The target is a head-tail joining protein from a viral metagenome, possibly just one domain of it, and the binder is a nanobody.

Target sequence: MSEPAVLELELPLERFNMVAAGLQFVIGRPDTEEWLYLLWDKHFDEVLCRCGDMTARVKCVRVFYDDHIKLNKWRIELGKVIATENWGEANPVDIILESTVLG

Starting nanobody: QVKLQESGGGLVQPGESLTLSCAVSVRDFRIYAMGWYRQAPGKQREMVASISIYGSILYLDSVKGRFTVSRDNTKNTVKLQMNSLKPEDTAIYYCNAVRQDYEDPYFYWGQGTQVTVSS

A model of the two together, with the target as the first chain:
């Protein structure tokens, strides 16, 4: 009845850590029939991100299609982190911020 | 290959202003979310301001109303205007770029620029 509309996403560990730390502001998804079905003309209040047993629940600002982007044209814009489960003690923000970027 | 270079740090008195700038060497700057982080001696690094590829802006609560982040997609730069500076703003300030066009999390750091607010 008043339950939030939730989009569920599975993320690889490094992307999940950035979402859970509040450092990821947009997630892209490809222009496929699966994503069209999931996202077209839909409203979401929150995004529930998963990585193994960890979860991060995040405010959904908007979902839209960006034709100016080459890949992953479905854009899921994220707001504030609402809650996490099974995350935090093993992945402190300083460790995430010190991660090496692949060259 | 992404390279970031911060500039504009220095020594100022409380109440003064500084503008930090970050030049970003990339082919398509528009797919990167940009941020400013700072680290004071003995403290953990913290996010100060961020600006998404779509213009959404977040600020650390203690800097709201005093700091303004902006980006220029034609010059591949991000700026942090810091007004009404306080001794508590003393830190090394880092520019950060986060690629936003696919799932793999790649982010890049500059070398940092020192901001010192003496009283």
């Amino acid at each position: 009845m008043s339950e939030p509309a939730v989009l569920e996403l599975e993320l690889p560990l490094e992307r999940f850590n950035m979402v859970a730390a509040g450092l990821q502001f947009v997630i892209g998804r490809p222009d496929t029939e699966e994503w069209l079905y999931l996202l077209w003309d839909k409203h979401f209040d929150e995004v529930l991100c998963r990585c193994g047993d960890m979860t991060a629940r995040v405010k959904c600002v908007r979902v839209f299609y960006d034709d100016h982007i080459k890949l992953n044209k479905w854009r899921i814009e994220l707001g504030k982190v609402i809650a996490t489960e099974n995350w935090g003690e093993a992945n402190p923000v300083d460790i995430i911020l010190e991660s090496t970027v692949l060259g | 290959q992404v390279k970031l270079q911060e500039s504009g740090g220095g020594l100022v008195q409380p109440g003064e202003s500084l503008t930090l700038s970050c030049a970003v060497s990339v082919r398509d700057f528009r797919i990167y979310a940009m941020g400013w982080y700072r680290q004071a001696p003995g403290k953990q690094r913290e996010m100060v301001a961020s600006i998404s590829i779509y213009g959404s802006i977040l600020y650390l609560d203690s800097v709201k109303g005093r700091f303004t982040v902006s980006r220029d997609n034609t010059k591949n730069t991000v700026k942090l205007q810091m007004n009404s500076l306080k001794p508590e703003d003393t830190a090394i300030y880092y520019c950060n770029a986060v690629r936003q066009d696919y799932e793999d999390p790649y982010f890049y750091w500059g070398q940092g620029t020192q901001v010192t607010v003496s009283s």

The site on the target includes helical residues such as E14, R15, M18 and I96, strand residues such as V26, F64, R75 and E77, and loops around L23 to F25, D66 to I69 and L97 to G103. Both chains are numbered sequentially, without an antibody numbering scheme. All structures and outcomes here are computed from models of the interface, and none is measured. Each mutant is compared with the parent sequence, meaning the best design so far.

We begin with F107N in the nanobody's CDR3. The starting design has no reliably modelled position on the target, so F107 has no known partners. The predicted effect is neutral, and the mutation is dropped. Exchanging the ring for a small amide leaves the placement just as uncertain.

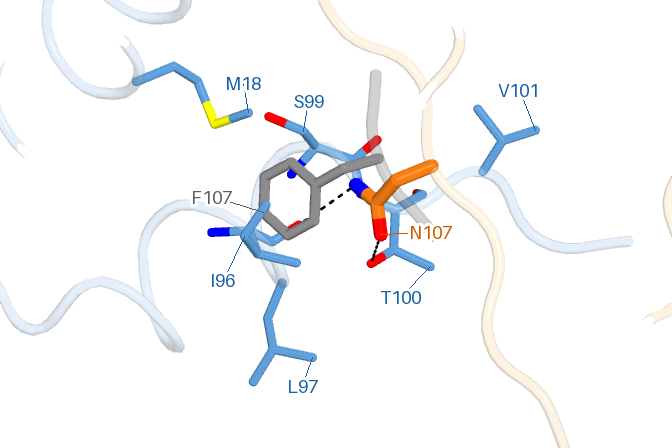
F107N near target M18, I96 and S99, with the old side chain gray, the new one orange and target residues blue. Each close-up shows one of several predicted models, with close polar atoms joined by dashes; the text goes by what most predictions agree on, which may be fewer bonds.

V98I/D104P/F107W changes three CDR3 residues, again without known contacts. The result is a predicted gain, and this becomes the parent sequence. The nanobody now has a defined position: W107 lies against target M18, I96 and S99, I98 grazes target M18, L23 and F25, and P104 brushes target E14. Larger hydrophobic groups plausibly suit this patch, and proline may stiffen the loop, but the credit cannot be divided.

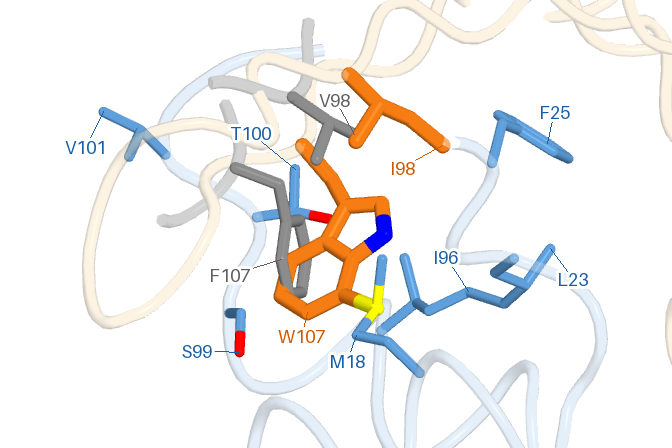
F107W and V98I with target M18, L23, F25 and I96.

Next comes Y54F/Q100H/E103F. In CDR2, Y54 rests on target V26, F64 and R75 and hydrogen-bonds to target D66 and R75. In CDR3, Q100 bonds to the backbone of target L23 and F25, while E103 forms a salt bridge with target R15. The predicted loss is large, and the complex can no longer be modelled reliably. Removing a hydroxyl, an amide and a charge together probably costs too many polar links.

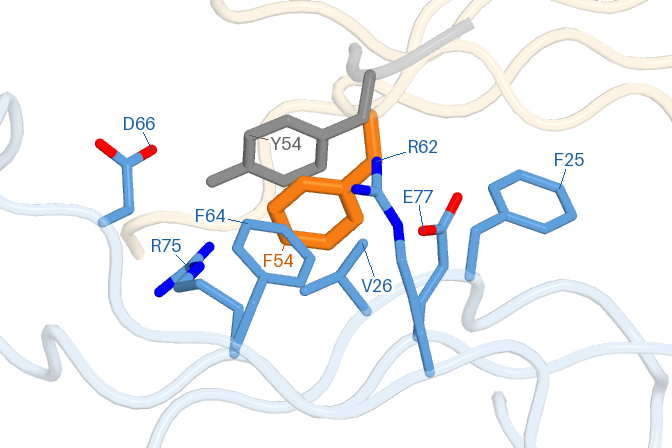
Y54F laid onto the parent's pose, near target F64, D66 and R75.

Y54I/S56I/Y102S alters the same tyrosine, along with S56, which hydrogen-bonds to target E77, and Y102, whose backbone bonds to target R15. This mutant is expected to be a weaker binder. Its placement is uncertain, perhaps because neither isoleucine side chain can form the CDR2 hydrogen bonds.

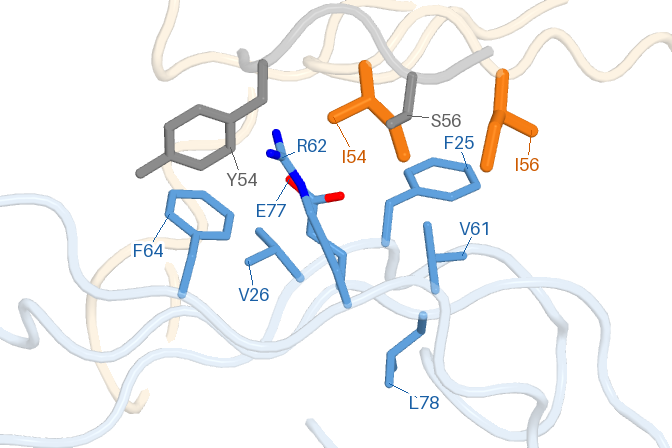
Y54I and S56I with target V26, F64 and E77.

Q100N/P104T/W107F shortens the amide that reaches the target backbone, replaces the proline near target E14, and shrinks the ring on target M18 and I96. The predicted effect is negative. No dependable structure emerges to show which mutation is responsible.

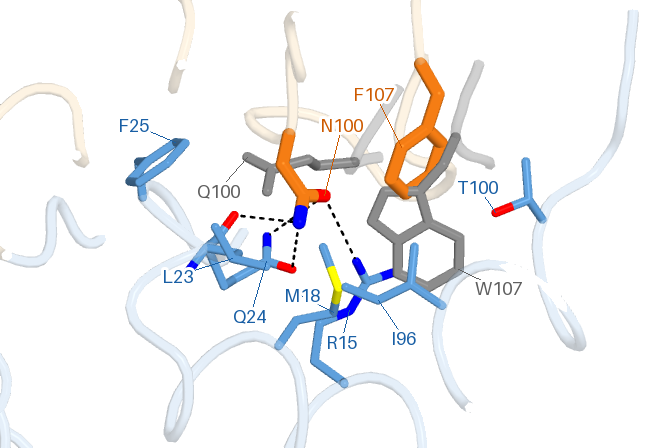
Q100N and W107F with target M18, L23, F25 and I96.

S56G alone removes the hydroxyl that bonds to target E77. It gives a predicted loss and an ill-defined complex. That hydrogen bond probably matters, although glycine may also loosen CDR2.

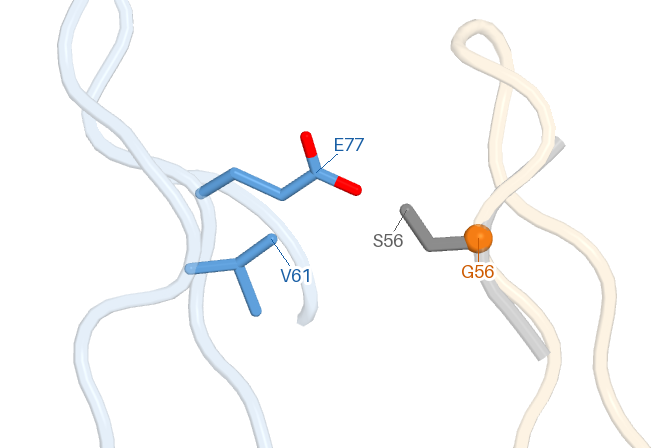
S56G beside target V61 and E77.

Y54L changes only the tyrosine lying on target V26 and F64 and bonding to target D66 and R75. The mutant is expected to be a much weaker binder, with no settled position. Leucine is hydrophobic but has neither a flat ring nor a hydroxyl, and this mixed nonpolar and charged surface seems to call for both.

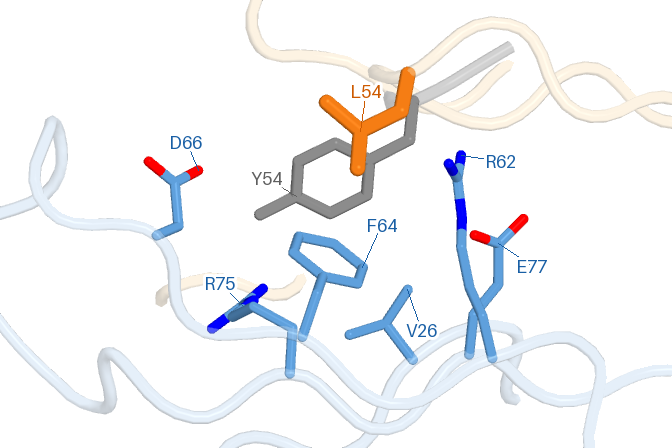
Y54L with target V26, F64, D66 and R75.

Q100N/D101E/W107F revisits the amide at target L23 and F25 and the ring on target M18, and lengthens D101, which only grazes target R15. Predicted binding is essentially unchanged, so the parent sequence stays. N100 bonds to target Q24 and the L23 backbone, F107 still covers target M18 and I96, and E101 forms a salt bridge with target R75. The contrast with Q100N/P104T/W107F suggests that keeping P104, adding that bridge, or both make the difference.

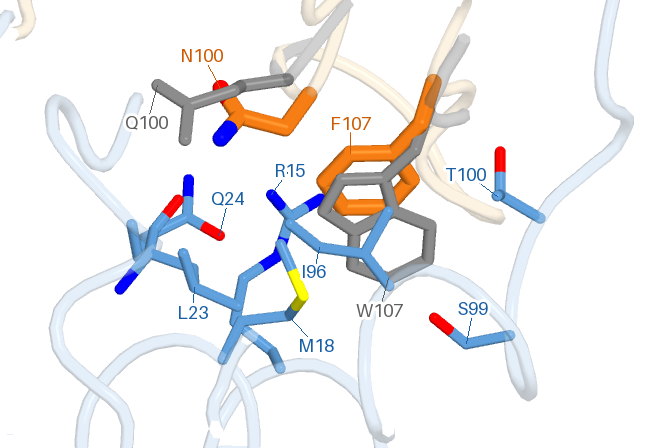
Q100N and W107F with target L23, Q24, M18 and I96.

R99H replaces a CDR3 arginine that has no consistent contact with the target. It brings a large predicted gain and is carried forward. H99 only brushes target R15, but the interface shifts: binder S52, I53 and I98 settle on target F25, V26 and M18, respectively, while binder Y37, S50 and L58 lose contacts with target L23 or F25. Removing a positive charge near target R15 may help, though the contacts do not fully explain the size of the effect.

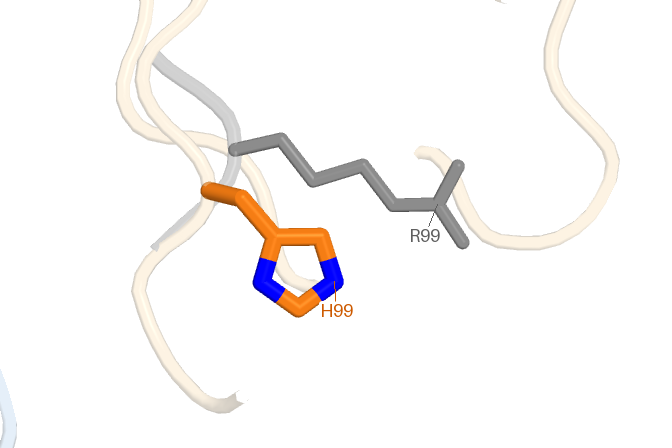
R99H, with no target residue close enough to be drawn.

Y102G removes a ring that now touches target L71, from a residue whose backbone bonds to target R15. The predicted effect is positive, and G102 joins the parent sequence. The backbone bond survives, while the L71 contact and some packing of binder E103 against target R15 disappear. Fewer contacts do not explain a gain, but glycine may let the loop turn with less strain.

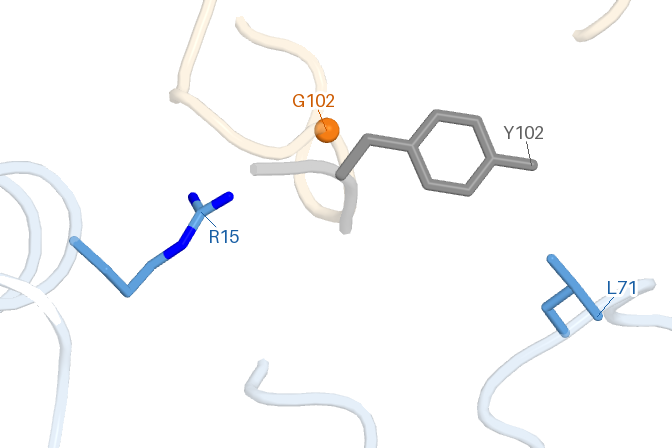
Y102G with target R15 and L71.

Y54L/S56G/Y106W changes the CDR2 pair that bonds to target D66, R75 and E77, plus Y106, which lies on target T100 and L102. A large predicted loss follows, and the placement becomes unreliable. Both CDR2 mutations were unfavorable singly, so we learn little about W106.

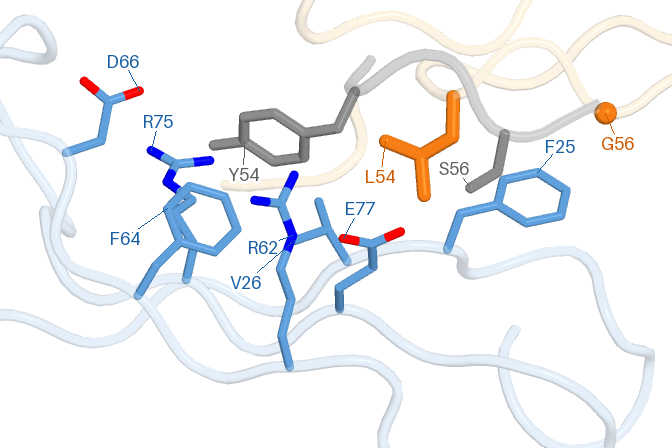
Y54L and S56G with target F64, D66, R75 and E77.

G102Y/P104T/W107F restores the tyrosine beside target R15 and replaces the proline near target E14. It also changes W107, which now sits against target M18, I95, I96 and S99 and bonds to the backbone of target I96 and E98. We expect a far weaker binder, and the model finds no clear arrangement. Undoing Y102G probably contributes, as may losing proline's rigidity and the indole's hydrogen-bond donor.

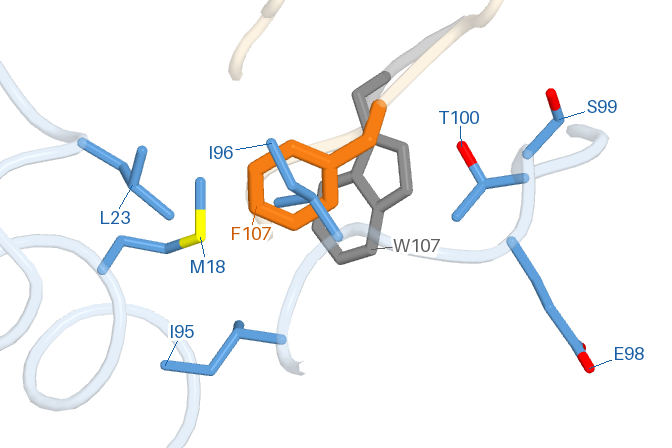
W107F laid onto the parent's pose, near target M18, I96 and E98.

I53T alters the CDR2 residue resting on target V26. The predicted effect is strongly negative. T53 makes no lasting contact, and binder Y54, I98 and Q100 each lose an interaction, although binder S50 and S56 now reach target F25. A polar hydroxyl is probably a poor substitute for a hydrocarbon surface against valine.

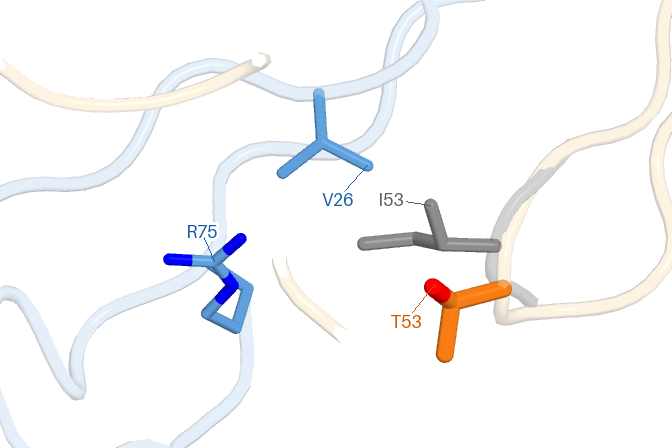
I53T with target V26 and R75.

Y106T removes the CDR3 ring lying on target T100 and L102. It produces a predicted loss. T106 does not hold contact with the target, and neighboring W107 loses its backbone hydrogen bonds to target T100. In this parent sequence, the ring may help keep the two backbones aligned.

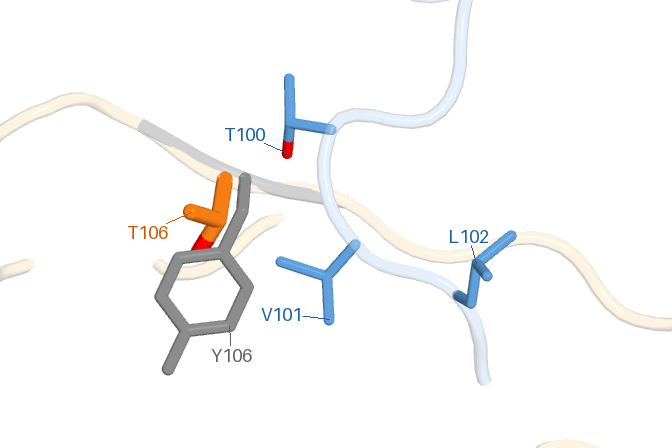
Y106T with target T100, V101 and L102.

I31T/I53P/Y106T changes the residues on target V26 and on target T100 and L102 together, adding CDR1 residue I31, which grazes target I69 and R75. The mutant is expected to be a stronger binder, and all three mutations are kept. T31 sits against target I69, P53 maintains the V26 contact, T106 brushes target T100, and binder R30 reaches target H68. Since Y106T alone was unfavorable, one or both of its companions probably compensate. Proline, unlike threonine, keeps position 53 nonpolar.

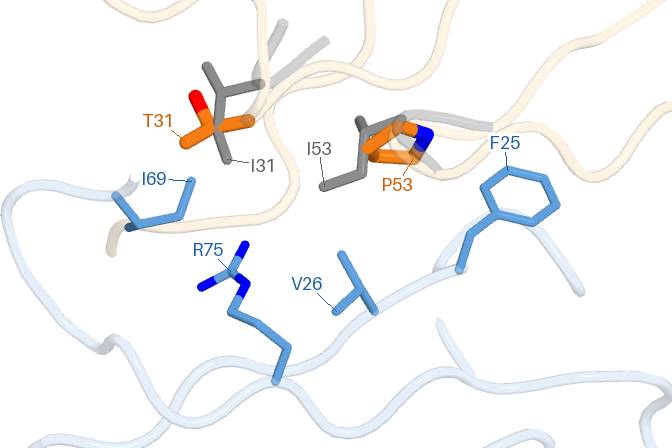
I53P and I31T with target V26, I69 and R75.

Y54Q/D101S/P104V replaces the tyrosine bonded to target D66 and R75, the aspartate that now forms a salt bridge with target R75, and the proline grazing target R15. The predicted loss is large, with no trustworthy complex. Disturbing both partners of target R75 is a plausible cause, though P104V may contribute.

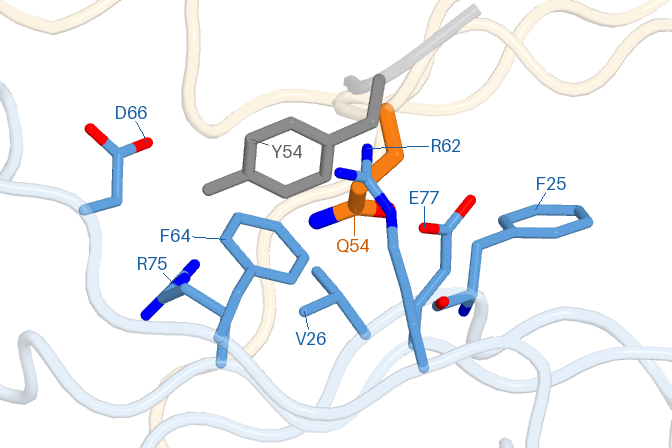
Y54Q laid onto the parent's pose, near target F64, D66 and R75.

P105W/T106H/W107L changes the proline against target E14, R15 and M18, the threonine near target T100, and the tryptophan on target M18, I96 and T100. Here the predicted effect is strongly negative. W105 keeps the proline's partners, but H106 makes no stable contact, and L107 touches only target I96 and S99, without the former hydrogen bonds. Binder R27 also approaches the like-charged target K70. Losing the indole is a likely, though not isolated, cause.

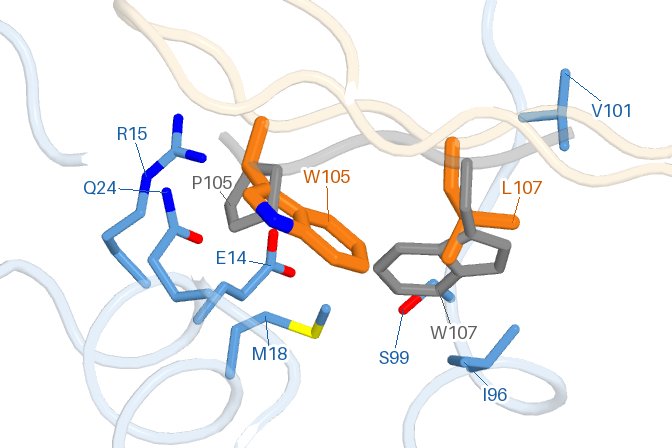
W107L and P105W with target E14, R15, M18 and I96.

S52N/Y54W/Y108W enlarges the serine on target F25, the tyrosine bonded to target D66 and R75, and the CDR3 tyrosine on target V101. This is expected to be a much weaker binder. N52 adds a bond to target E77, and W108 moves onto target G103. W54 still covers target V26 and F64 and bonds through its backbone to target R62, but the D66 and R75 bonds are gone. Binder W107 and W109 also lose bonds to the target backbone. Aromatic bulk apparently does not make up for lost hydrogen bonds.

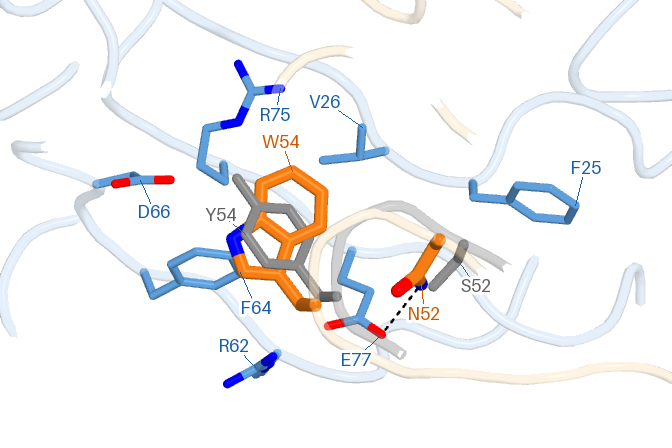
Y54W and S52N with target F25, D66, R75 and E77.

The best design overall carries I31T/I53P/V98I/R99H/Y102G/D104P/Y106T/F107W. It shows a large predicted gain over the start, with a confidently modelled interface.

Final nanobody: QVKLQESGGGLVQPGESLTLSCAVSVRDFRTYAMGWYRQAPGKQREMVASISPYGSILYLDSVKGRFTVSRDNTKNTVKLQMNSLKPEDTAIYYCNAIHQDGEPPTWYWGQGTQVTVSS

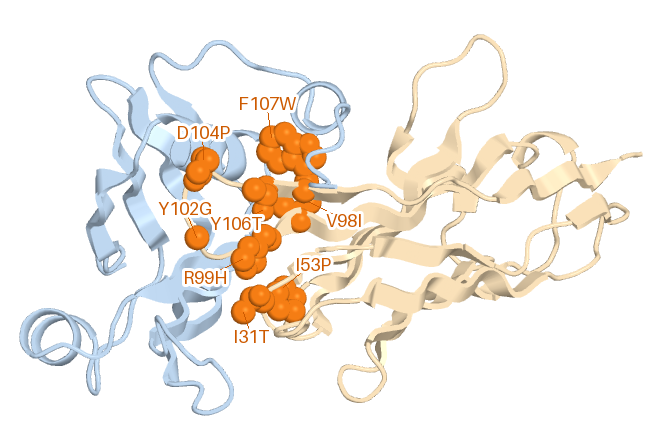
The final complex, with the target pale blue, the binder pale orange and side chains that differ from the start as orange spheres.

For this target, the predictions favor a CDR2 with tyrosine at 54 to cover target V26 and F64 while bonding to D66 and R75, a nonpolar residue at 53 against target V26, and serine at 56 for target E77. In CDR3, the favored design sets I98 and W107, helped by framework W109, on the hydrophobic patch of target M18, L23 and I96. An amide at binder 100 bonds to the target backbone, and acids at binder 101 and 103 pair with target R75 and R15. Histidine at binder 99 and glycine at 102 are preferred, probably for indirect reasons.

The predictions argue against arginine at binder 99, threonine at 53 and glycine at 56. Every mutant that replaces Y54 fares worse, as does every one that replaces P104 or puts an uncharged residue at 101 or 103, although the evidence for those CDR3 positions comes only from combined mutations.